# A nanobody against a fungal peptidylprolyl isomerase

The starting design is a 112-residue nanobody that lays its three CDR loops and part of its framework against a peptidylprolyl isomerase from Dikarya. Everything said here about structure and binding comes from computed models, with nothing measured.

Target sequence: MRFTSLLCGVIGATVVFAKLNPEDLLDVGEVGIEITKQIPIDECKIKASNGDTVVVHYTGKLEESDEVFDSSYEREKPLTFQLGVGQVIRGWDLGLLGMCVGEERTLTIPSGYGYGTRGIPGLIPGDATLVFDVKLINAVNKN

Starting nanobody: EVQLVESGGGLVQAGGSLRLSCVASGINSENSEVAWYRQPPGNERDWVATILPMRTLFADSVKGRFTVSRDNAKNTLYLQMNSLEPEDTATYYCWDFYREIWGQGTLVTVSS

This is the structural model for those sequences.
Amino acid sequence: MRFTSLLCGVIGATVVFAKLNPEDLLDVGEVGIEITKQIPIDECKIKASNGDTVVVHYTGKLEESDEVFDSSYEREKPLTFQLGVGQVIRGWDLGLLGMCVGEERTLTIPSGYGYGTRGIPGLIPGDATLVFDVKLINAVNKN
Amino acid sequence: EVQLVESGGGLVQAGGSLRLSCVASGINSENSEVAWYRQPPGNERDWVATILPMRTLFADSVKGRFTVSRDNAKNTLYLQMNSLEPEDTATYYCWDFYREIWGQGTLVTVSS
Repeated sequence: MRFTSLLCGVIGATVVFAKLNPEDLLDVGEVGIEITKQIPIDECKIKASNGDTVVVHYTGKLEESDEVFDSSYEREKPLTFQLGVGQVIRGWDLGLLGMCVGEERTLTIPSGYGYGTRGIPGLIPGDATLVFDVKLINAVNKN
Repeated sequence: EVQLVESGGGLVQAGGSLRLSCVASGINSENSEVAWYRQPPGNERDWVATILPMRTLFADSVKGRFTVSRDNAKNTLYLQMNSLEPEDTATYYCWDFYREIWGQGTLVTVSS
């Protein structure tokens, strides 16, 4: 999620700035996104977009219990996948869009964007809200 | 265009073994999250086993008899069933957690 806070005018003036937020076309209102480490726009060389190969580190926990169910740090290996094609849960495909390399986010993912009413038997209960801390390590645009 | 196709079912005597396959297109085998379920005749679908990147999970009724594995080069997930019992008779399905899709199923019949 990016803040756009440009104030360039005085009272009674209309200031039109180009909206450069590609995320404006996505309704991510059910996926909570908090940017916990922001990359300045002039330092953001690559943004994650649909079809990209991305590399992330993450920790996932259940919102209700705060119990960690998965962490790439515990495996000492980041996760590599193609964004936007259903290789991960929907909340990730939506919540990682537009991340700069080096950016960190906390995602709050309701069950409809996670594992649904089924959950993962023995690990994630049905209807669970998930909280992920995610760091984008790298992104390679699909060309 | 993502599909799951189970195979390997058949008739087997109690005490025998059988290996089921689930072939899936479009699965990222490094981080895939897939489960095996079974539906005994006239009953609801029951969870059997799950393979996750970090671990495998089993229903109590199959622990010690069933194992799961994957072959990333073939986009194939396996369910190895040993020491089969008549109560294991069911149609076996694989389920993709990310895409929320079922395969068509493969029938396993365990005779006494």

Residues are numbered sequentially along each chain, without an antibody numbering scheme. In CDR3, Y98 lies against target Q87, V88 and I89, while R99 hydrogen-bonds to the target backbone at V85 and G86. Binder F97 covers target Y115, I120 and P121, and binder W95 and W102 meet target R118. In CDR1, E30 forms a salt bridge with target K77, and E33 hydrogen-bonds to target Y115. In CDR2, L52 touches target I120 and M54 touches target D70.

Each round mutates the reference, the best design so far.

## Round 1: R55->K, E100->R

With R55->K in CDR2 and E100->R in CDR3, predicted binding is stronger. Binder E100 only grazes target G114, whereas R100 hydrogen-bonds to the backbone of target S111, G112 and G114. Arginine's reach and multiple donors suit exposed carbonyls. Binder K55 gains just a faint contact with target L123, so R100 is the likelier cause, though neither is tested alone. Both mutations enter the reference.

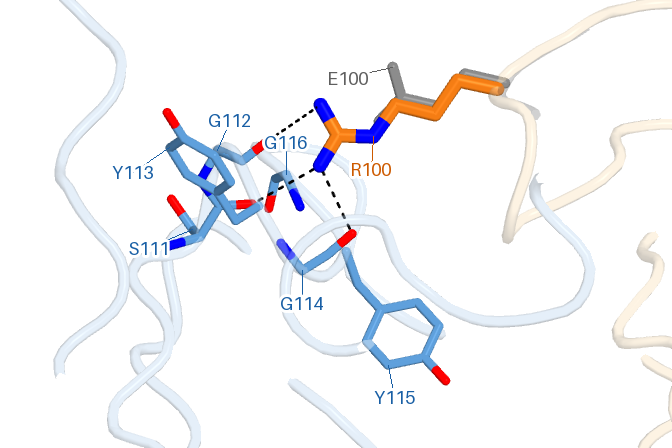
E100->R beside target S111 to G116, with the old side chain gray, the new one orange and target residues blue. These views use one predicted model apiece and draw its polar contacts as dashes; the text follows the consensus of the predictions, so the two can differ.

## Round 2: N31->M, L57->A, Y98->K

The combination of N31->M, L57->A and Y98->K comes out far behind in the prediction. No reliable pose emerges, so the new contacts are unknown. In the reference, binder N31 touches target L79 and bonds to the T80 backbone, binder L57 skims the target's I120 to L123 loop, and binder Y98 covers target Q87 to I89. Any of these could be the costly change.

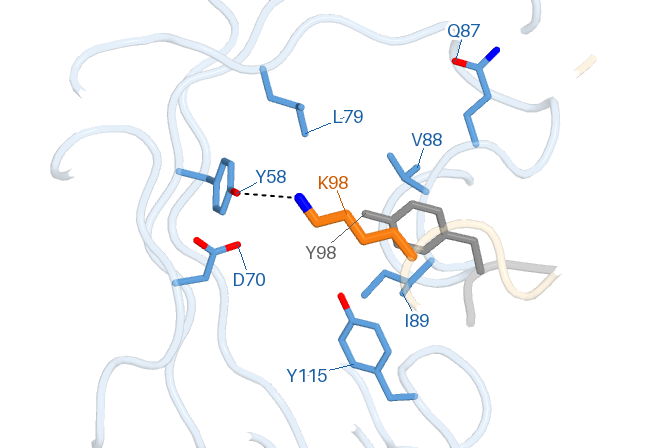
Y98->K with target Q87, V88, I89 and their neighbors.

## Round 3: L57->W, Y98->R

Predicted binding is much weaker with L57->W and Y98->R. The bulky binder W57 reaches target G122 and L123, but R98 keeps only target V88 of the tyrosine's three partners. A charged group may be a poor replacement beside valine and isoleucine, though the tryptophan could matter as much.

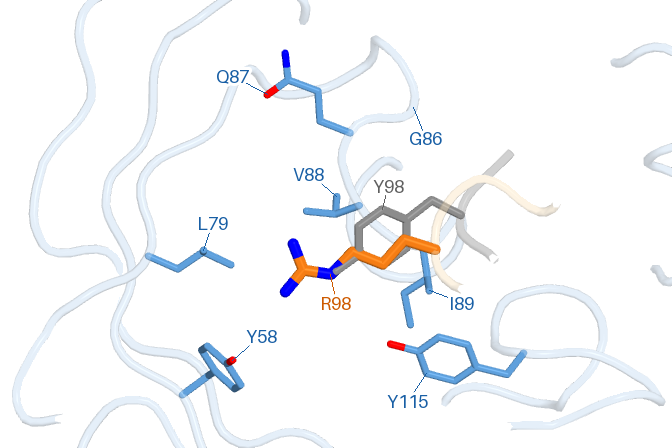
Y98->R near target G86 to I89 and Y115.

## Round 4: N31->D, T50->I, R99->W

Together, N31->D, T50->I and R99->W leave predicted binding about the same, and the reference stays. In a shifted pose, binder I50 makes hydrophobic contact with target I120 and P121, which threonine hardly reaches. Binder D31 gives up target L79 and T80, and W99 leaves target G86 to brush R90. Gains and losses may cancel.

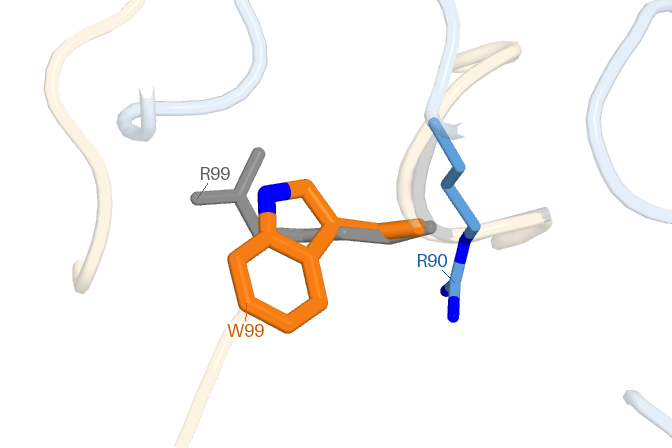
R99->W near target R90, with the old binder laid onto the new pose.

## Round 5: Y98->R, R100->Y

The pair Y98->R and R100->Y weakens predicted binding. Binder R98 bonds to the backbone of target Q87 but loses I89. Binder Y100 bonds to target G114 and G116, leaving S111 and G112 behind. New hydrogen bonds evidently need not make up for the contacts they replace.

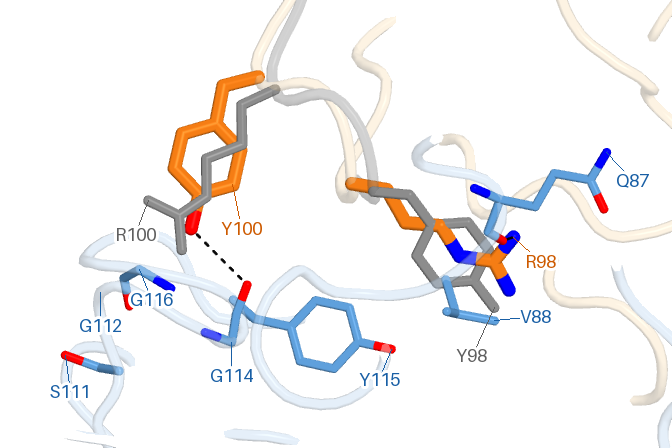
R100->Y and Y98->R with target Q87, V88, S111, G112 and G114 to G116.

## Round 6: L57->F, W95->A, R100->N

With L57->F, W95->A and R100->N, the variant falls far behind in the prediction. Its placement is too uncertain to read contacts from. Alanine removes the CDR3 ring that lies against target R118, and asparagine is probably too short to repeat binder R100's backbone bonds. Their effects cannot be separated from that of binder F57.

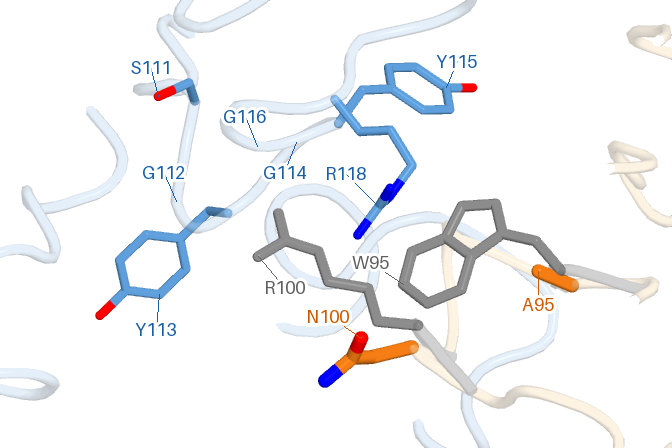
R100->N and W95->A near target S111 to G116 and R118, with the variant laid onto the earlier pose.

## Round 7: F97->S, Y98->G, R99->Q

Three CDR3 mutations, F97->S, Y98->G and R99->Q, make predicted binding much weaker. Binder S97 keeps target Y115 but loses I120 and P121, and G98 scarcely meets the target. Binder Q99 adds a bond to the backbone of target V85. Removing two adjacent rings probably strips away too much nonpolar contact.

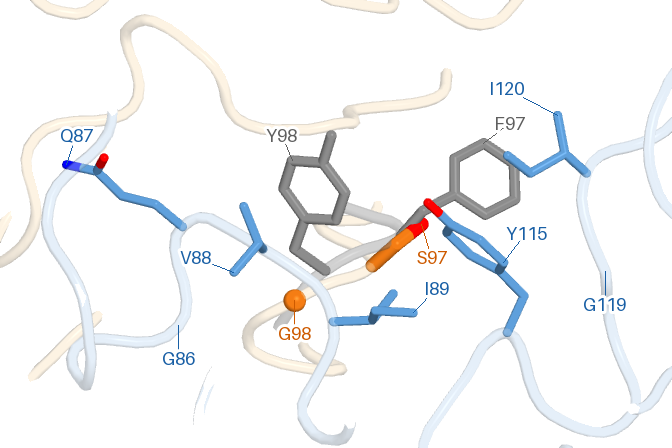
Y98->G and F97->S facing target G86 to I89, Y115, G119 and I120.

## Round 8: P53->H

On its own, P53->H in CDR2 comes out ahead in the prediction. Proline makes no lasting contact, while histidine rests against target L79 and Q87 and bonds to the Q87 backbone. A ring that also carries polar nitrogens seems to suit this mixed surface. The pose shifts, bringing binder T50 and L52 onto target I120 and breaking binder E30's salt bridge with target K77. H53 joins the reference.

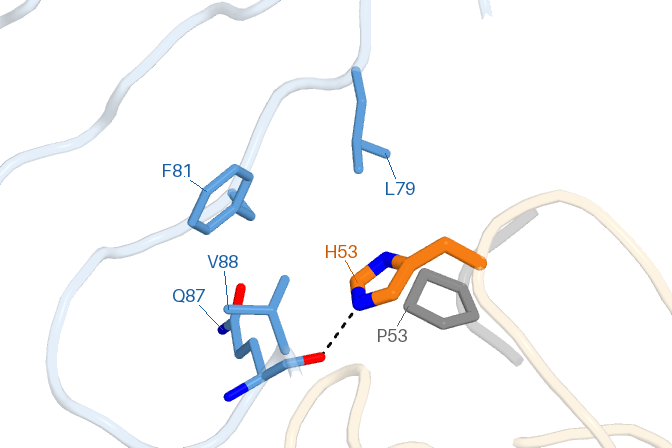
P53->H among target L79, F81, Q87 and V88, with the old binder laid onto the new pose.

## Round 9: Y98->N, R100->F

Predicted binding is essentially unchanged by Y98->N and R100->F, so neither is kept. In the current reference, binder Y98 hydrogen-bonds to target R90 and D93. N98 loses those bonds but fits against target G86, V88 and I89. Binder F100 trades backbone bonds for contact with target Y115 and G116, which may compensate.

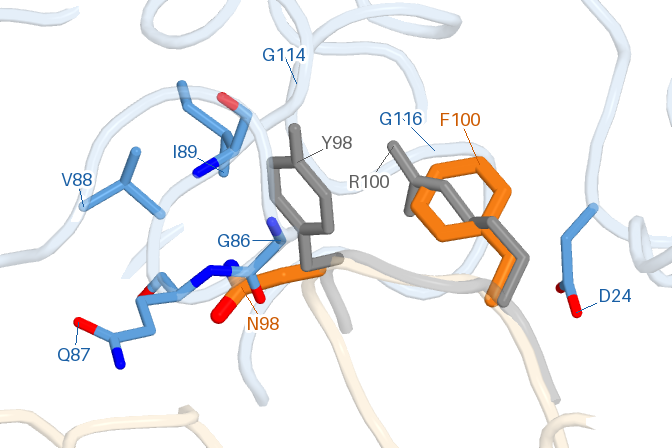
R100->F and Y98->N near target G86 to I89, G114 and G116, with the old binder laid onto the new pose.

## Round 10: L57->N, F97->Y

L57->N with F97->Y gives much weaker predicted binding. Binder Y97 keeps the phenylalanine's partners, target Y115 and I120, but polar N57 loses the leucine's hold on target L123. The pose moves, binder H53 loses its bond to target Q87, and binder E33 nears target D70, a like charge. The local contacts point more toward position 57.

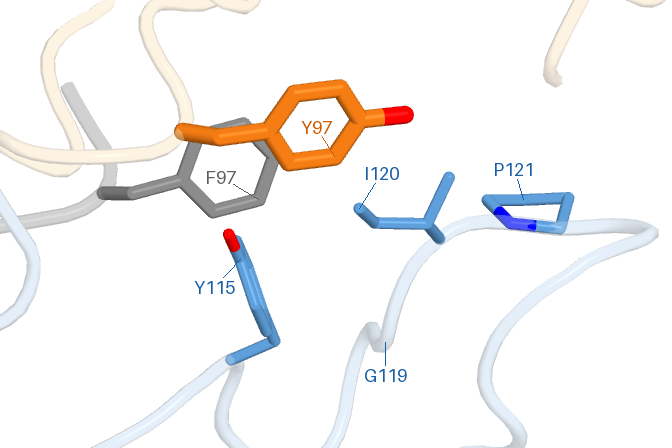
F97->Y beside target Y115 and G119 to P121.

## Round 11: E30->Y, R99->G, R100->H

The variant with E30->Y, R99->G and R100->H comes out behind in the prediction. Hydrogen bonds vanish at all three sites: binder position 30 loses target Q87, position 99 loses target V85, and position 100 loses target G112 and G114. Only glancing contacts replace them, which plausibly explains the drop.

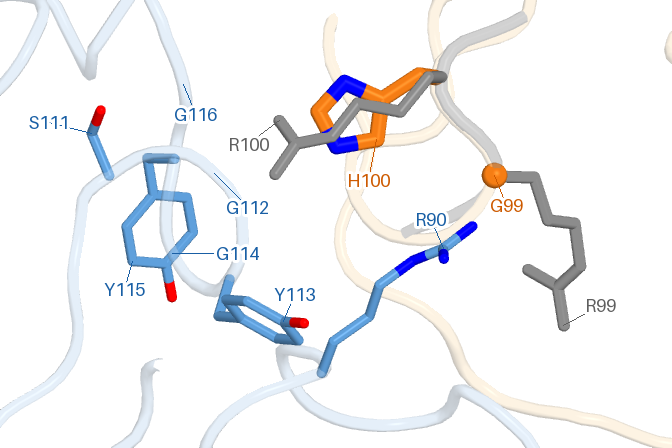
R100->H and R99->G with target R90 and S111 to G116.

## Round 12: M54->E

Predicted binding is weaker with M54->E alone. The binder's methionine spans target Y58, R75 and L79, while glutamate keeps only R75, and the pose shifts. Despite the nearby positive charge, this site appears to prefer a flexible nonpolar chain.

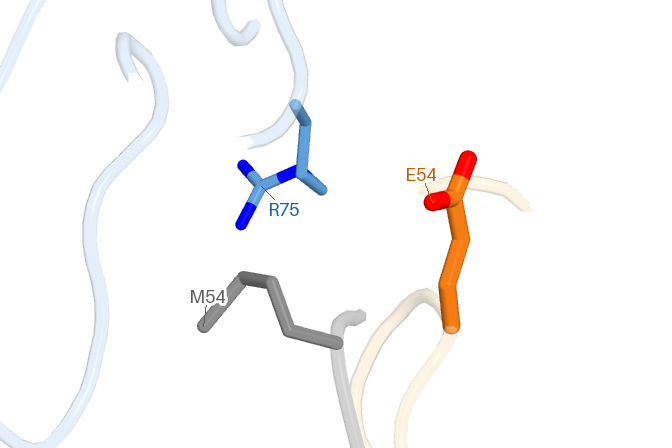
M54->E beside target R75, with the old binder laid onto the new pose.

## Round 13: L57->M

The single mutation L57->M lands far behind in the prediction. Binder M57 still touches target L123 and adds G122, so its own contacts do not explain the result. The pose shifts, and binder T50 and L52 come off target I120. Leucine's branched shape may help seat CDR2, which would fit the large drop in every variant that replaces it.

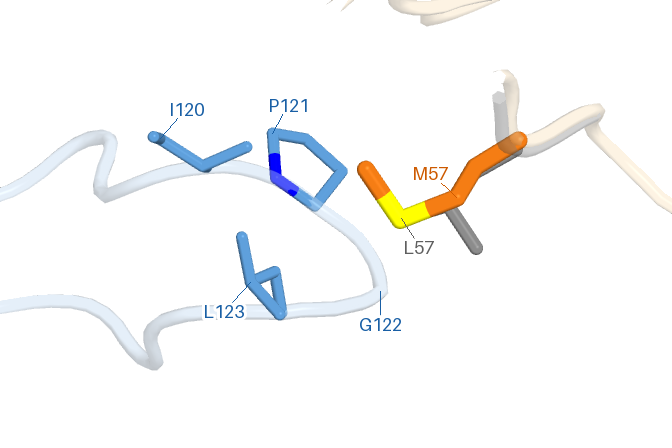
L57->M along target I120 to L123, with the old binder laid onto the new pose.

## Round 14: F97->Q, Y98->H

F97->Q and Y98->H together give weaker predicted binding. Binder Q97 only skims target Y115 and I120, where phenylalanine sits firmly. Binder H98 touches target V88 and I89 and swaps bonds to R90 and D93 for backbone bonds to G86 and Q87. The lost ring at 97 is a plausible cause.

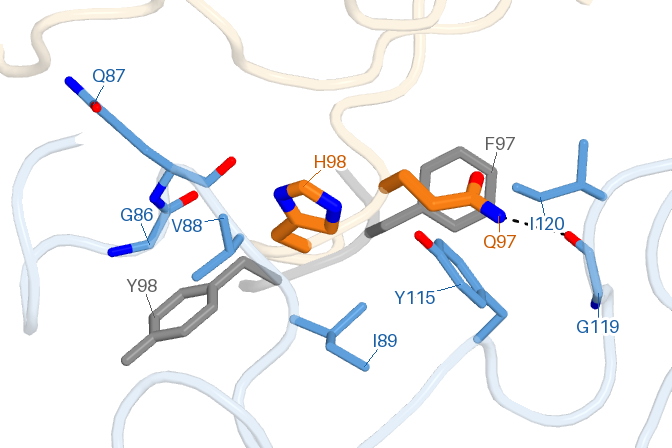
Y98->H and F97->Q with target G86 to I89, Y115, G119 and I120.

## Round 15: F97->L

By itself, F97->L comes out behind in the prediction. Leucine still contacts target Y115 and I120, but the pose changes, binder E33 leaves target Y115 and binder H53 loses its bond to target Q87. Hydrophobicity alone seems insufficient here, and a flat ring may position the neighboring loops better.

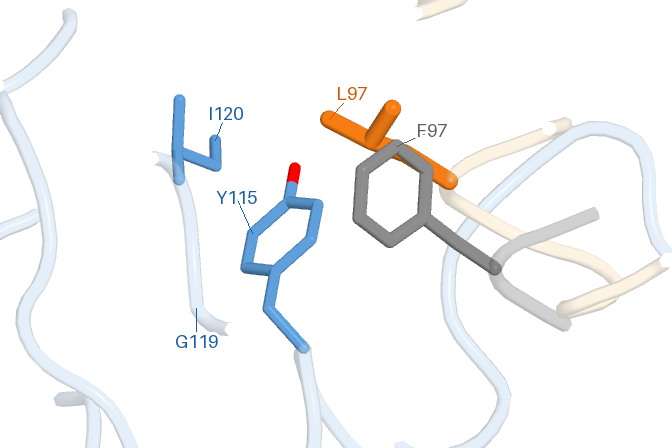
F97->L against target Y115, G119 and I120.

## Round 16: S32->G, F97->I

Predicted binding is weaker with S32->G and F97->I. Binder position 32 in CDR1 hardly meets the target either way. Binder I97 reaches target Y115 and I120, yet binder E33 and H53 lose the same contacts as with leucine, again suggesting a preference for an aromatic ring.

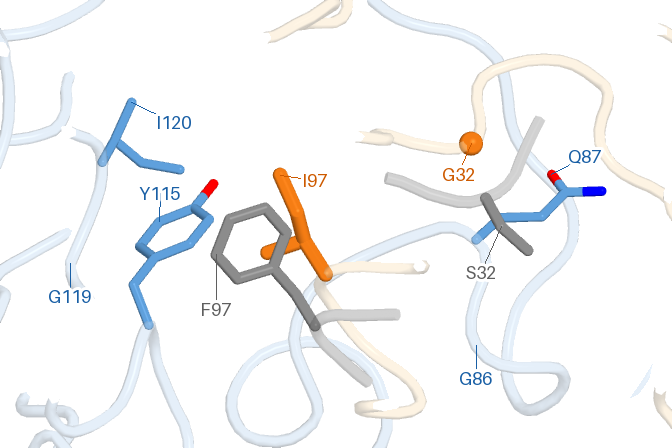
F97->I and S32->G near target G86, Q87, Y115, G119 and I120.

## Round 17: N31->L, L52->F, F97->Y

N31->L, L52->F and F97->Y come out level with the reference in the prediction and are not kept. Binder F52 adds target F69, D70 and L123 to the leucine's contact with I120, and Y97 holds target Y115 and I120. Possibly offsetting this, binder L31 loses target Q87, and the shifted pose takes binder H53 off target L79.

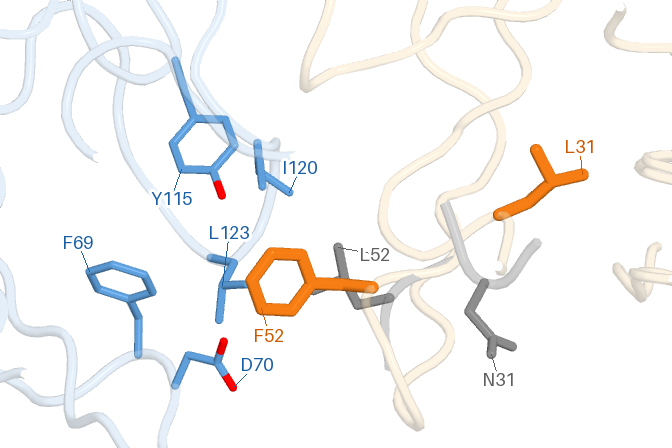
L52->F and N31->L with target F69, D70, Y115, I120 and L123, the old binder laid onto the new pose.

## Round 18: E30->N, F97->Y, Y98->I

With E30->N, F97->Y and Y98->I, predicted binding is stronger. Binder I98 gives up the bonds to target R90 and D93 and nestles against G86, V88 and I89, a reasonable match for a compact nonpolar side chain. Binder Y97 keeps a ring on target Y115 and I120, while N30 merely brushes target Q87. Binder R100 also regains its bond to target S111. No mutation can be credited alone, and all three are kept.

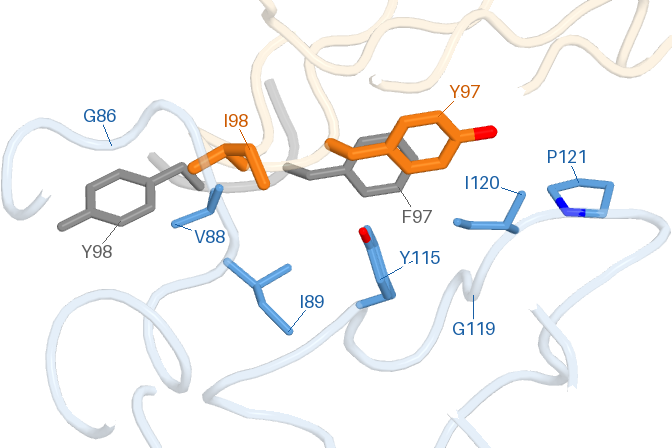
Y98->I and F97->Y with target G86, V88, I89, Y115 and G119 to P121.

## The resulting design

The best design overall carries E30->N, P53->H, R55->K, F97->Y, Y98->I and E100->R. Its predicted binding is much stronger than the starting design's, and its interface is modelled with confidence.

Final nanobody: EVQLVESGGGLVQAGGSLRLSCVASGINSNNSEVAWYRQPPGNERDWVATILHMKTLFADSVKGRFTVSRDNAKNTLYLQMNSLEPEDTATYYCWDYIRRIWGQGTLVTVSS

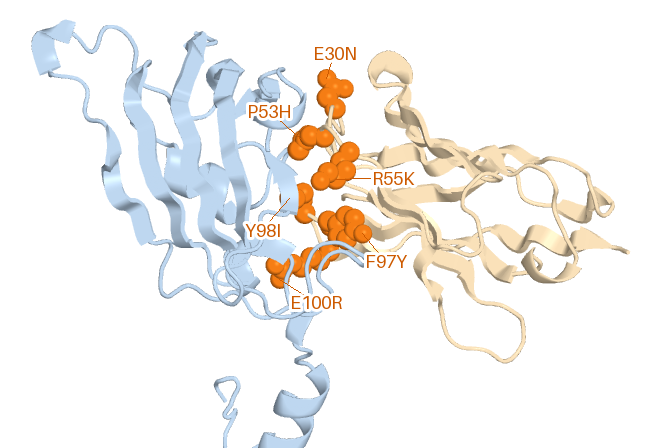
The whole final complex, with the target pale blue, the binder pale orange and side chains that differ from the start as orange spheres.

## What this target wants

The predictions favor a CDR3 that bridges two stretches of the target. Binder position 97 does best with phenylalanine or tyrosine against target Y115 and I120. At binder 98, isoleucine on target V88 and I89 appears in the best design, though tyrosine and asparagine also seem workable. Arginines at binder 99 and 100 bond to the target backbone at V85 and G86 and at S111, G112 and G114, although variants with W99 or F100 hold level.

In CDR2, the models favor H53 at target L79 and Q87, M54 across target R75 and L79, and L57 at target L123. Around these, binder E33 bonds to target Y115, and the aromatic binder residues Y37, W95 and W102 meet target R118. The salt bridge to target K77 appears dispensable.

The clearest changes to avoid, each tested alone, are methionine at binder 57, glutamate at 54 and leucine at 97. More tentatively, the predictions disfavor any other replacement of L57, other non-aromatic residues at 97, and lysine, arginine or glycine at 98.